Nanobody substitutions against a plant glutaredoxin domain

A tyrosine on one of the helices is the landmark of this site, on a glutaredoxin domain-containing protein from flowering plants (Mesangiospermae). Leucines and a proline lie nearby, and a strand adds two isoleucines. The binder is a nanobody of 116 residues.

Target sequence: MDAIRRLTSDKGVVIFSKTSCCMCYTVKVLFNELGVNPMVHELDQNPEGRDIEKALMKLGCSTAVPAVYIGGTFIGSTNEVMSLHLGGYLVPLLIPYQIIV

Starting nanobody: QVQLQESGGGLVQAGGSLRLSCAASGNSVEGYVMGWYRQAPGKEREFVAGIYRGLTFYADSVKGRFTISRDNAKNTVYLQMNSLKPEDTAVYYCAAEDVRGGVLYWGQGTQVTVSS

Predicted structure:
Amino acid sequence: MDAIRRLTSDKGVVIFSKTSCCMCYTVKVLFNELGVNPMVHELDQNPEGRDIEKALMKLGCSTAVPAVYIGGTFIGSTNEVMSLHLGGYLVPLLIPYQIIV
Amino acid sequence: QVQLQESGGGLVQAGGSLRLSCAASGNSVEGYVMGWYRQAPGKEREFVAGIYRGLTFYADSVKGRFTISRDNAKNTVYLQMNSLKPEDTAVYYCAAEDVRGGVLYWGQGTQVTVSS
Repeated sequence: MDAIRRLTSDKGVVIFSKTSCCMCYTVKVLFNELGVNPMVHELDQNPEGRDIEKALMKLGCSTAVPAVYIGGTFIGSTNEVMSLHLGGYLVPLLIPYQIIV
Repeated sequence: QVQLQESGGGLVQAGGSLRLSCAASGNSVEGYVMGWYRQAPGKEREFVAGIYRGLTFYADSVKGRFTISRDNAKNTVYLQMNSLKPEDTAVYYCAAEDVRGGVLYWGQGTQVTVSS
């Protein structure tokens, strides 16, 4: 829990990911297409990765990754992100964090 | 089943403030996008503000003047309206929205009247 709070307490978009995860790649591509450059933590490349993964599973993520935080708030995994995008809510939520000038 | 009840409307002079409340009952609204909409006489209902978990978004006409917030323990959403203008006069509706899009539940509405 402390590691997640430390890594997500900034004001940006944070994605916990694994390099081996196809859905993680899909979510990263979506955010890039929306003009956001998320901070990505690859848990399979991180010494704290197992502890972070266990903490994410306790949050109710069935697969732990991808796990998306916006402005320090846990948004969800692939299904939640895609649903918000389908519903037209994801872009408005991302406006403060877009890099497009 | 979710029932939404707005309160806090009334008559206020331009430049004044009001705080609207939307009390939800039946089930928790924590997983929904919660929104405020308004409808002036003879106009279509328009979006005012929305909140998902802790993240907020606003119509351009109210940015900097209105603040949406929520209290999950009370199952209640708030709209703080500052620097009110006559143009803000409308019936204000609370909405619980599916994250995939579409309003699932509407409140009954509360009248806000801003006099010049």

Every structure and effect below comes from computation, and none has been confirmed by experiment. Residues are numbered sequentially along each chain, without an antibody numbering scheme. All substitutions are in the nanobody, and each mutant is compared with the parent, the best design up to that point.

1. Q: In CDR2, Arg53 hydrogen-bonds to the backbone of target Phe74, and Phe57 rests on target Tyr89, Pro92 and Leu93. With Arg53Tyr and Phe57Gly, is predicted binding tightened or loosened?

A: Loosened, by the look of it, and the mutant cannot be placed reliably on the target. Glycine leaves nothing to cover the hydrophobic patch under Phe57, a plausible cost, though either substitution could be responsible.

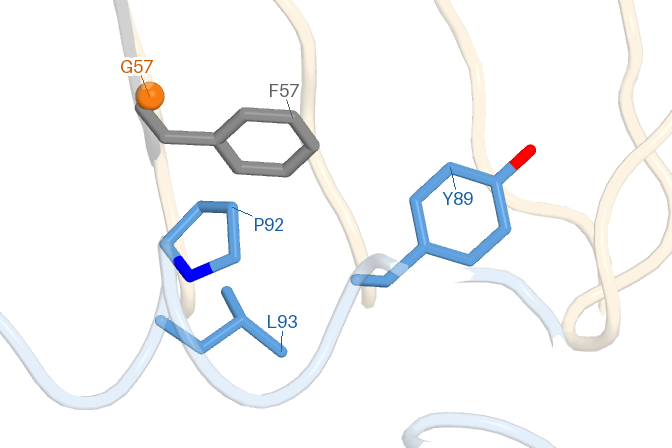
Phe57Gly overlaid on the parent's pose near target Tyr89, Pro92 and Leu93, with the old side chain gray, the new one orange and target residues blue. Only one of the repeated predictions is pictured each time, with dashes for its possible hydrogen bonds; the text follows the consensus of the predictions, so the two can differ.

2. Q: Tyr52 in CDR2 lies against target Ile75 and Leu84. In CDR3, Glu97 packs against and hydrogen-bonds to target Tyr89, Asp98 grazes that tyrosine, and Gly101 grazes both it and target Gly87. Does the Tyr52Glu, Glu97Leu, Asp98Gly, Gly101Asp mutant represent a predicted improvement?

A: No, a large regression, with no dependable binding geometry. A charge facing hydrophobic residues at position 52 and a lost hydrogen-bond acceptor at 97 are both suspects.

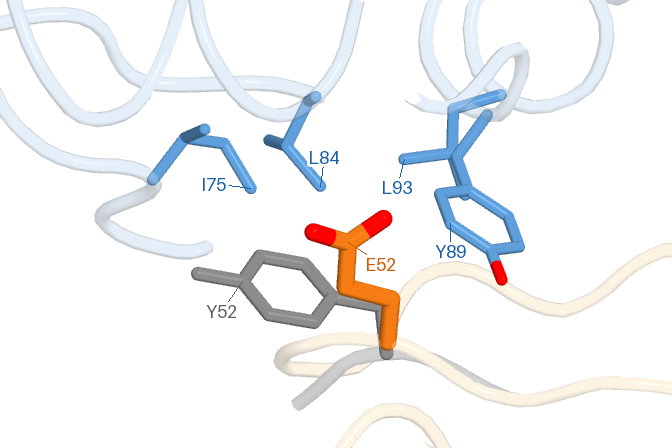
Tyr52Glu overlaid on the parent's pose near target Ile75, Leu84, Tyr89 and Leu93.

3. Q: Val99 in CDR3 sits against target Leu84. How does Val99Tyr change modelled binding?

A: It erodes modelled binding severely and leaves the nanobody's placement uncertain. The space beside the target helix probably suits a compact side chain better than a long aromatic one.

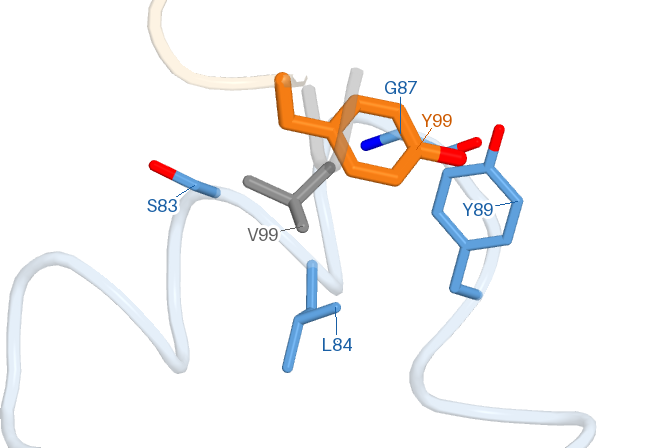
Val99Tyr overlaid on the parent's pose near target Ser83, Leu84, Gly87 and Tyr89.

4. Q: Gly54 in CDR2 only brushes target Thr73. Would you expect Gly54Arg to loosen the nanobody's hold?

A: Yes, the predicted hold loosens greatly, and no trustworthy complex emerges. So slight an original contact does not explain so large an effect.

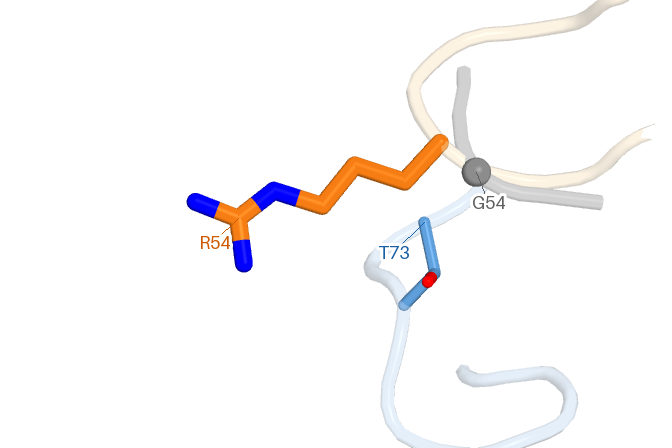
Gly54Arg beside target Thr73.

5. Q: Gly101 in CDR3 makes glancing contact with target Gly87 and Tyr89. Suppose we introduce Gly101Ser: what happens to computed binding?

A: Computed binding decreases, and the docking becomes doubtful. This version of the loop may rely on glycine's backbone freedom, but the contacts offer no clear reason.

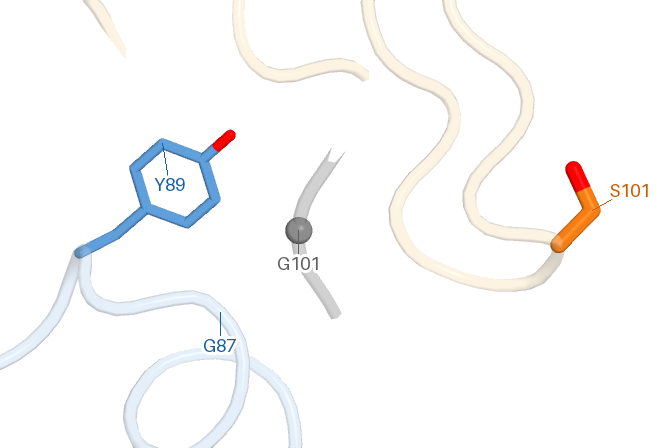
Gly101Ser overlaid on the parent's pose near target Gly87 and Tyr89.

6. Q: Val33 in CDR1 touches target Tyr89, while Leu55 in CDR2 nestles among target Ile70, Thr73, Ile75 and Leu93. Evaluate Val33Met with Leu55Met: better binder, worse binder, or equivalent?

A: A worse binder in the prediction, with no settled orientation. Both positions stay hydrophobic, so shape may be the issue, as methionine is unbranched and more flexible. The two effects cannot be separated.

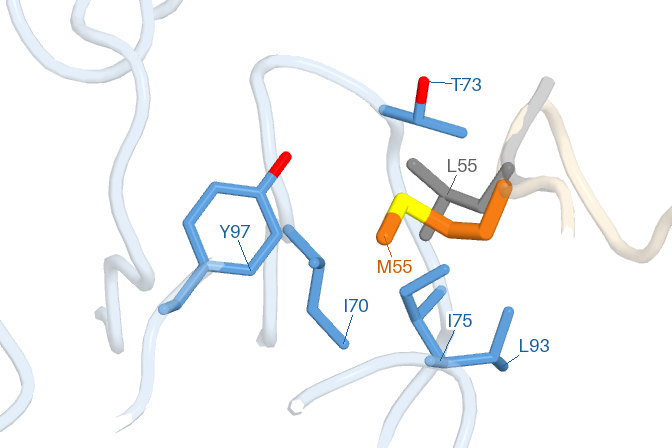
Leu55Met overlaid on the parent's pose near target Ile70, Thr73, Ile75 and Leu93.

7. Q: Glu97 in CDR3 leans on target Tyr89 and hydrogen-bonds to it. With Glu97Asp, is predicted binding tightened or loosened?

A: Greatly tightened, it appears, and this mutant becomes the parent. Asp97 keeps both interactions while its neighbours rearrange. Tyr52 gains a hydrogen bond to the backbone of target Ile75, and Val99 trades target Leu84 for Ser83 and Tyr89. Arg100 gives up target Ser83 and a backbone hydrogen bond with target Gly87, and now lies against target Asn79 and Glu80. Holding the same tyrosine with a side chain one carbon shorter probably lets the loops seat more closely.

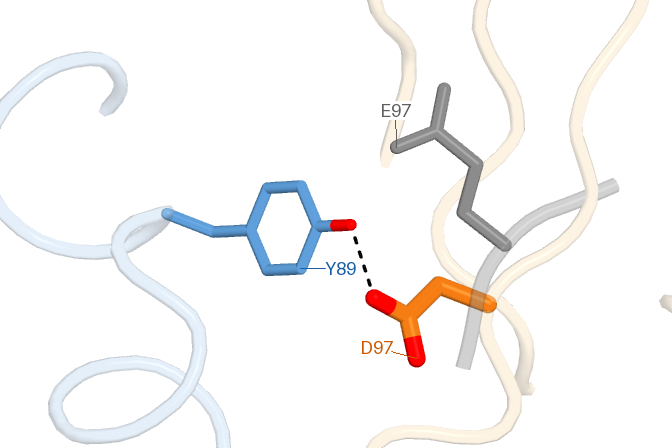
Glu97Asp beside target Tyr89.

8. Q: Val33 in CDR1 presses against target Tyr89. Does Val33Trp represent a predicted improvement?

A: No, a steep regression, and the complex cannot be modelled with confidence. The bulky indole probably crowds a tyrosine that Phe57, Asp97 and Val99 already surround.

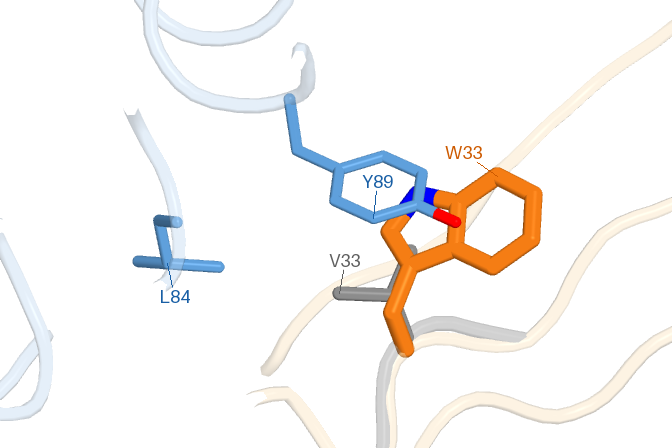
Val33Trp overlaid on the parent's pose near target Leu84 and Tyr89.

9. Q: Leu104 in CDR3 has no consistent contact with the target. How does Leu104Lys change modelled binding?

A: It erodes modelled binding. Lys104 makes no lasting contact either, but Tyr52 loses target Leu93, and Arg100 loses its packing and salt bridge with target Glu80. The effect therefore seems indirect, perhaps passing through the shape of the loop.

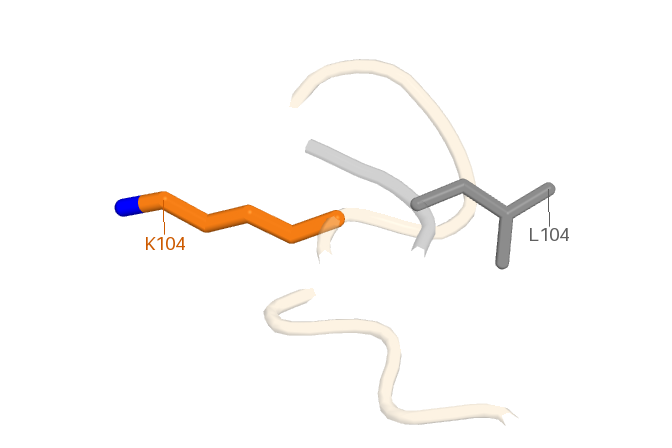
Leu104Lys, with no target residue near enough to be drawn.

10. Q: Gly54 brushes target Thr73. Arg100 lies against target Asn79 and Glu80, forming a salt bridge with the latter, while Gly101 and Gly102 make no regular contact. Would you expect Gly54Arg, Arg100Leu, Gly101Ser and Gly102Arg together to loosen the hold?

A: No, the predicted hold tightens, and all four pass into the new parent. Leu100 covers the same two target residues without the salt bridge, which thus appears dispensable. Arg54 brushes target Thr73, Arg102 grazes target Leu86, and Ser101 stays clear. None can take sole credit. Gly54Arg and Gly101Ser each hurt the starting design, so their effects seem to depend on the surrounding sequence.

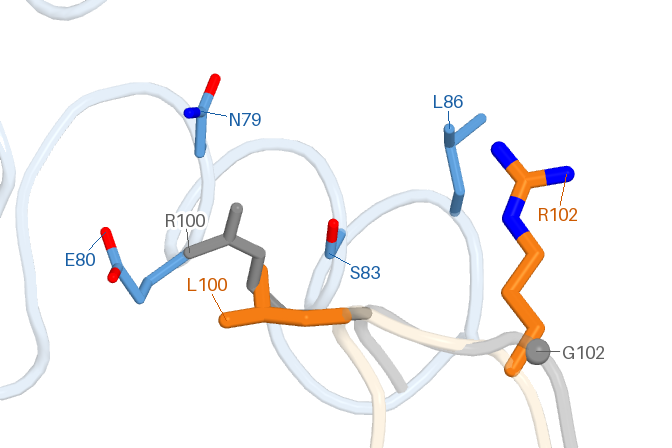
Arg100Leu and Gly102Arg near target Asn79, Glu80, Ser83 and Leu86.

11. Q: Tyr52 contacts target Ile75 and Leu84 and bonds to the Ile75 backbone. Arg53 touches target Thr73 and bonds to the Phe74 backbone. Leu55 meets target Ile70, Thr73 and Leu93, and Asp97 holds target Tyr89. If we introduce Tyr52Glu, Arg53Asp, Leu55Phe and Asp97Arg, what happens to computed binding?

A: Computed binding decreases sharply, leaving no credible arrangement of the two chains. Three hydrogen-bonding residues are replaced at once, two with reversed charge, and position 55 grows bulkier. Any of these could contribute.

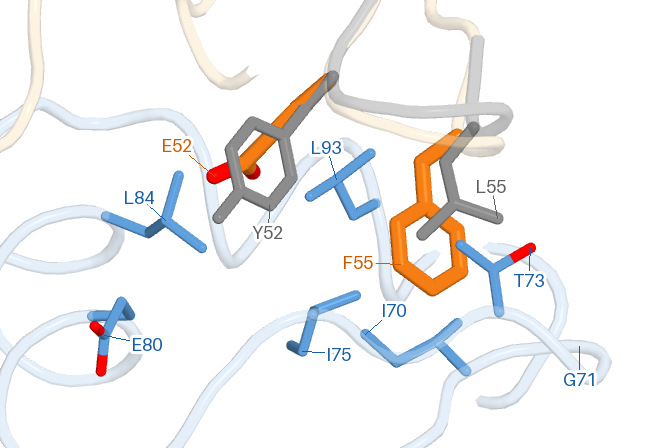
Tyr52Glu and Leu55Phe overlaid on the parent's pose near target Ile70, Thr73, Ile75, Leu84 and Leu93.

12. Q: Neither Ser101 nor Leu104 in CDR3 keeps in contact with the target. Evaluate Ser101Arg with Leu104Lys: better binder, worse binder, or equivalent?

A: A better binder in the prediction, and the pair is carried forward. Arg101 forms no persistent contact and Lys104 only skims target Tyr89, so the contacts leave the gain unexplained. Leu104Lys alone hurt an earlier parent, which again suggests that context matters.

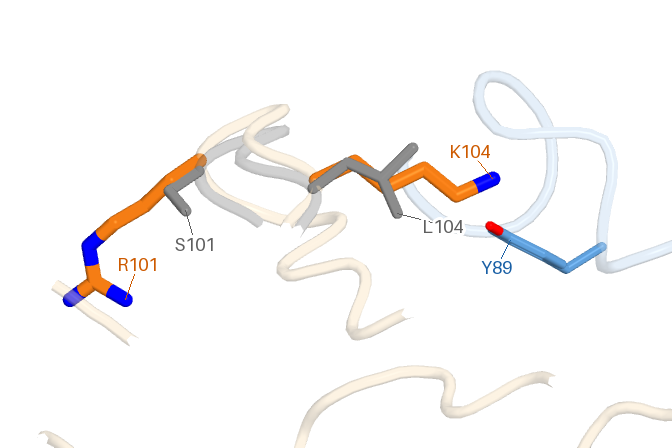
Leu104Lys and Ser101Arg, shown with target Tyr89.

13. Q: Tyr52 spans target Ile75, Leu84 and Leu93 and hydrogen-bonds to the Ile75 backbone, while Asp97 packs against and bonds to target Tyr89. With Tyr52Asn and Asp97Gln, is predicted binding tightened or loosened?

A: Much loosened, it seems, with the nanobody's position left unresolved. Asparagine lacks the ring's reach, and glutamine restores glutamate's length without its charge. Both plausibly cost something, in unknown shares.

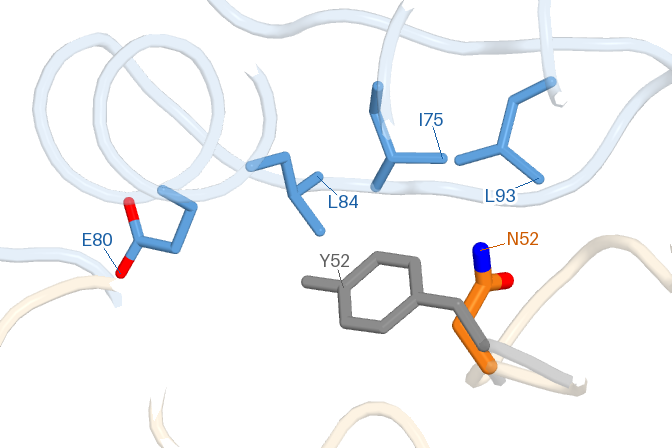
Tyr52Asn overlaid on the parent's pose near target Ile75, Glu80, Leu84 and Leu93.

14. Q: Leu55 fits against target Ile70, Thr73 and Leu93, and Phe57 covers target Tyr89, Pro92 and Leu93. Does the Leu55Met, Phe57Met mutant represent a predicted improvement?

A: No, a major regression. Met55 keeps the same partners, but Met57 loses target Tyr89, the nanobody shifts, and Tyr52 lets go of target Leu93. This points toward the missing aromatic ring, although Met55 may share the blame.

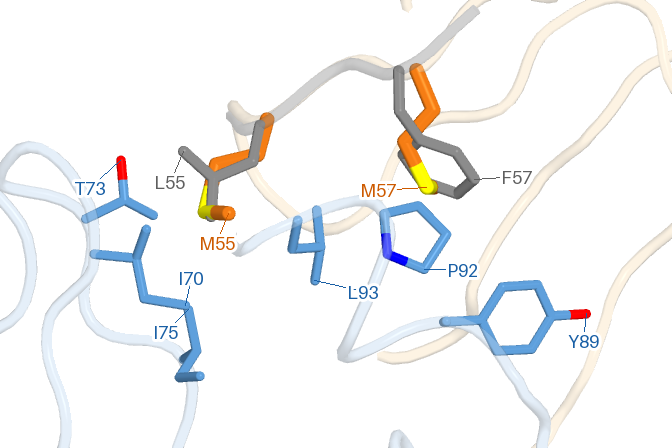
Leu55Met and Phe57Met near target Ile70, Thr73, Ile75, Tyr89, Pro92 and Leu93.

15. Q: Val33 and Asp97 both contact target Tyr89, Asp97 with a hydrogen bond. Lys104 skims that tyrosine, and Arg102 grazes target Leu86. How do Val33Trp, Asp97Met, Arg102Leu and Lys104Trp together change modelled binding?

A: They erode modelled binding heavily, and no convincing complex forms. Val33Trp was already costly alone in an earlier parent, and methionine is a poor hydrogen-bonding substitute for aspartate. The other two substitutions cannot be judged here.

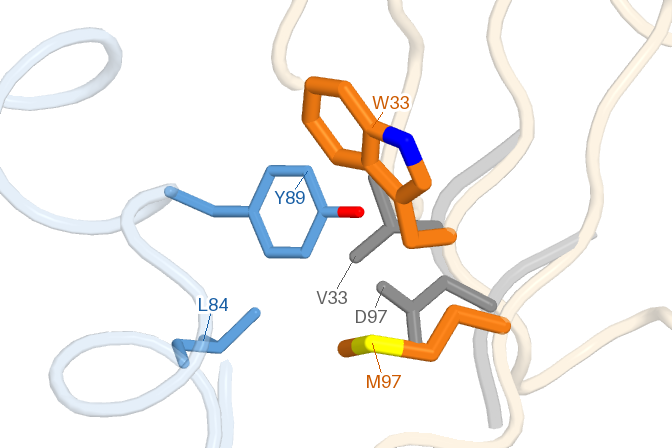
Val33Trp and Asp97Met overlaid on the parent's pose near target Leu84 and Tyr89.

16. Q: Tyr52 hydrogen-bonds to the backbone of target Ile75 and lies across target Ile75, Leu84 and Leu93. Would you expect Tyr52Asn alone to loosen the hold?

A: Yes, the predicted hold loosens drastically, and the binding mode becomes unclear. The substitution is thus damaging even with Asp97 intact. Asparagine can form hydrogen bonds, but is probably too short and polar to link the target's strand to its helical leucines.

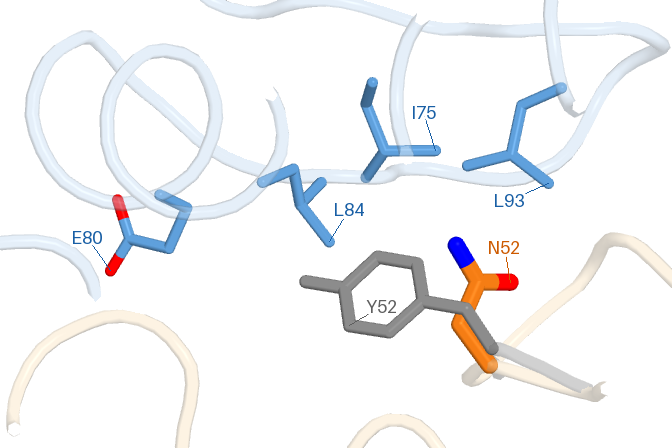
Tyr52Asn overlaid on the parent's pose near target Ile75, Glu80, Leu84 and Leu93.

17. Q: Phe57 rests on target Tyr89, Pro92 and Leu93, and Leu100 on target Asn79 and Glu80. On introducing Phe57Glu and Leu100Phe, what happens to computed binding?

A: Computed binding decreases steeply. Glu57 merely grazes target Pro92, and Phe100 retains only target Asn79. Tyr52 loses target Leu93 and Arg53 loses target Thr73. New contacts with target Ile75, a hydrogen bond from Arg53 to its backbone and packing by Leu55, do not compensate. A carboxylate over the hydrophobic patch is the likelier cause, but it is not tested alone.

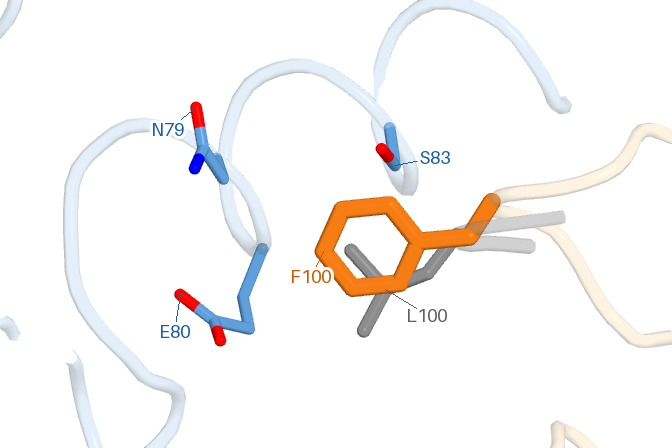
Leu100Phe near target Asn79, Glu80 and Ser83.

18. Q: Val33 and the hydrogen-bonded Asp97 flank target Tyr89, which Lys104 skims, and Tyr52 bridges target Ile75, Leu84 and Leu93. Evaluate Val33Tyr, Tyr52Met, Asp97Tyr and Lys104Ile together: better binder, worse binder, or equivalent?

A: A far worse binder in the prediction, with no reliable fit to the target. Two added rings may overcrowd target Tyr89, and methionine lacks the ring and hydroxyl of Tyr52. No single cause can be picked out.

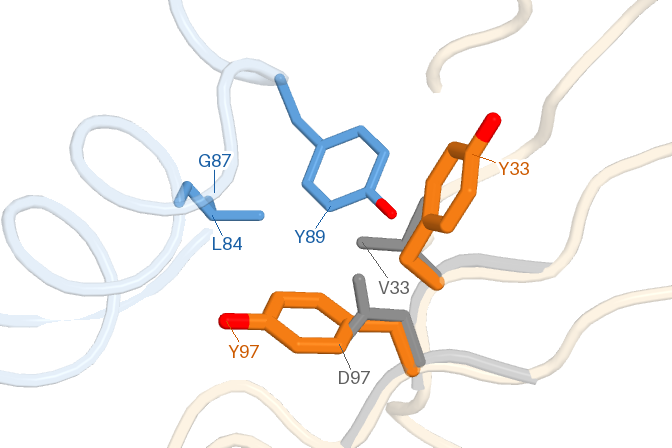
Asp97Tyr and Val33Tyr overlaid on the parent's pose near target Leu84, Gly87 and Tyr89.

The best design overall is mutant 12, which carries Gly54Arg, Glu97Asp, Arg100Leu, Gly101Arg, Gly102Arg and Leu104Lys. It is predicted to bind far better than the starting nanobody, and its interface is modelled with confidence.

Final nanobody: QVQLQESGGGLVQAGGSLRLSCAASGNSVEGYVMGWYRQAPGKEREFVAGIYRRLTFYADSVKGRFTISRDNAKNTVYLQMNSLKPEDTAVYYCAADDVLRRVKYWGQGTQVTVSS

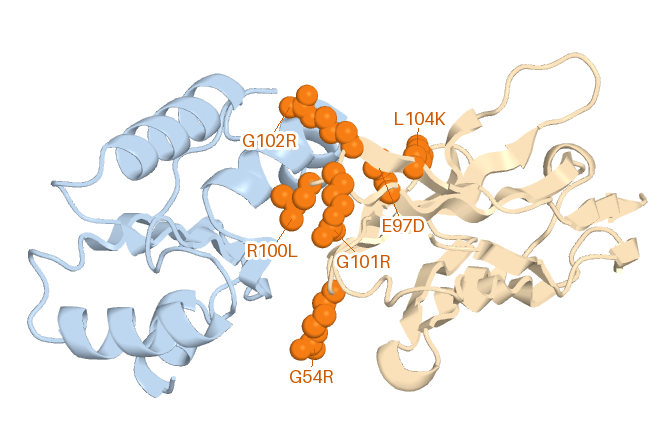
The whole final complex, with the target pale blue, the nanobody pale orange and the side chains that differ from the start as orange spheres.

The predictions favor a binder that encloses target Tyr89 without crowding it. That means compact valines at nanobody positions 33 and 99, phenylalanine at 57 reaching across to target Pro92 and Leu93, and a short hydrogen-bonding carboxylate at 97. Aspartate there is the only substitution shown to help on its own.

Along the target's strand, they favor nanobody Tyr52, which combines a hydrogen bond to the Ile75 backbone with broad hydrophobic cover. Arg53 bonds to the backbone of target Phe74 and Leu55 fills the space by target Ile70, Thr73 and Leu93, though these two are only ever changed alongside others. Leucine at 100 serves against target Asn79 and Glu80 without a salt bridge. The basic residues at 54, 101, 102 and 104 make little or no contact and are supported only in combination.

The predictions argue against large aromatics at 33 or 99, longer side chains at 97, a small polar or charged residue at 52, and the loss of the ring at 57.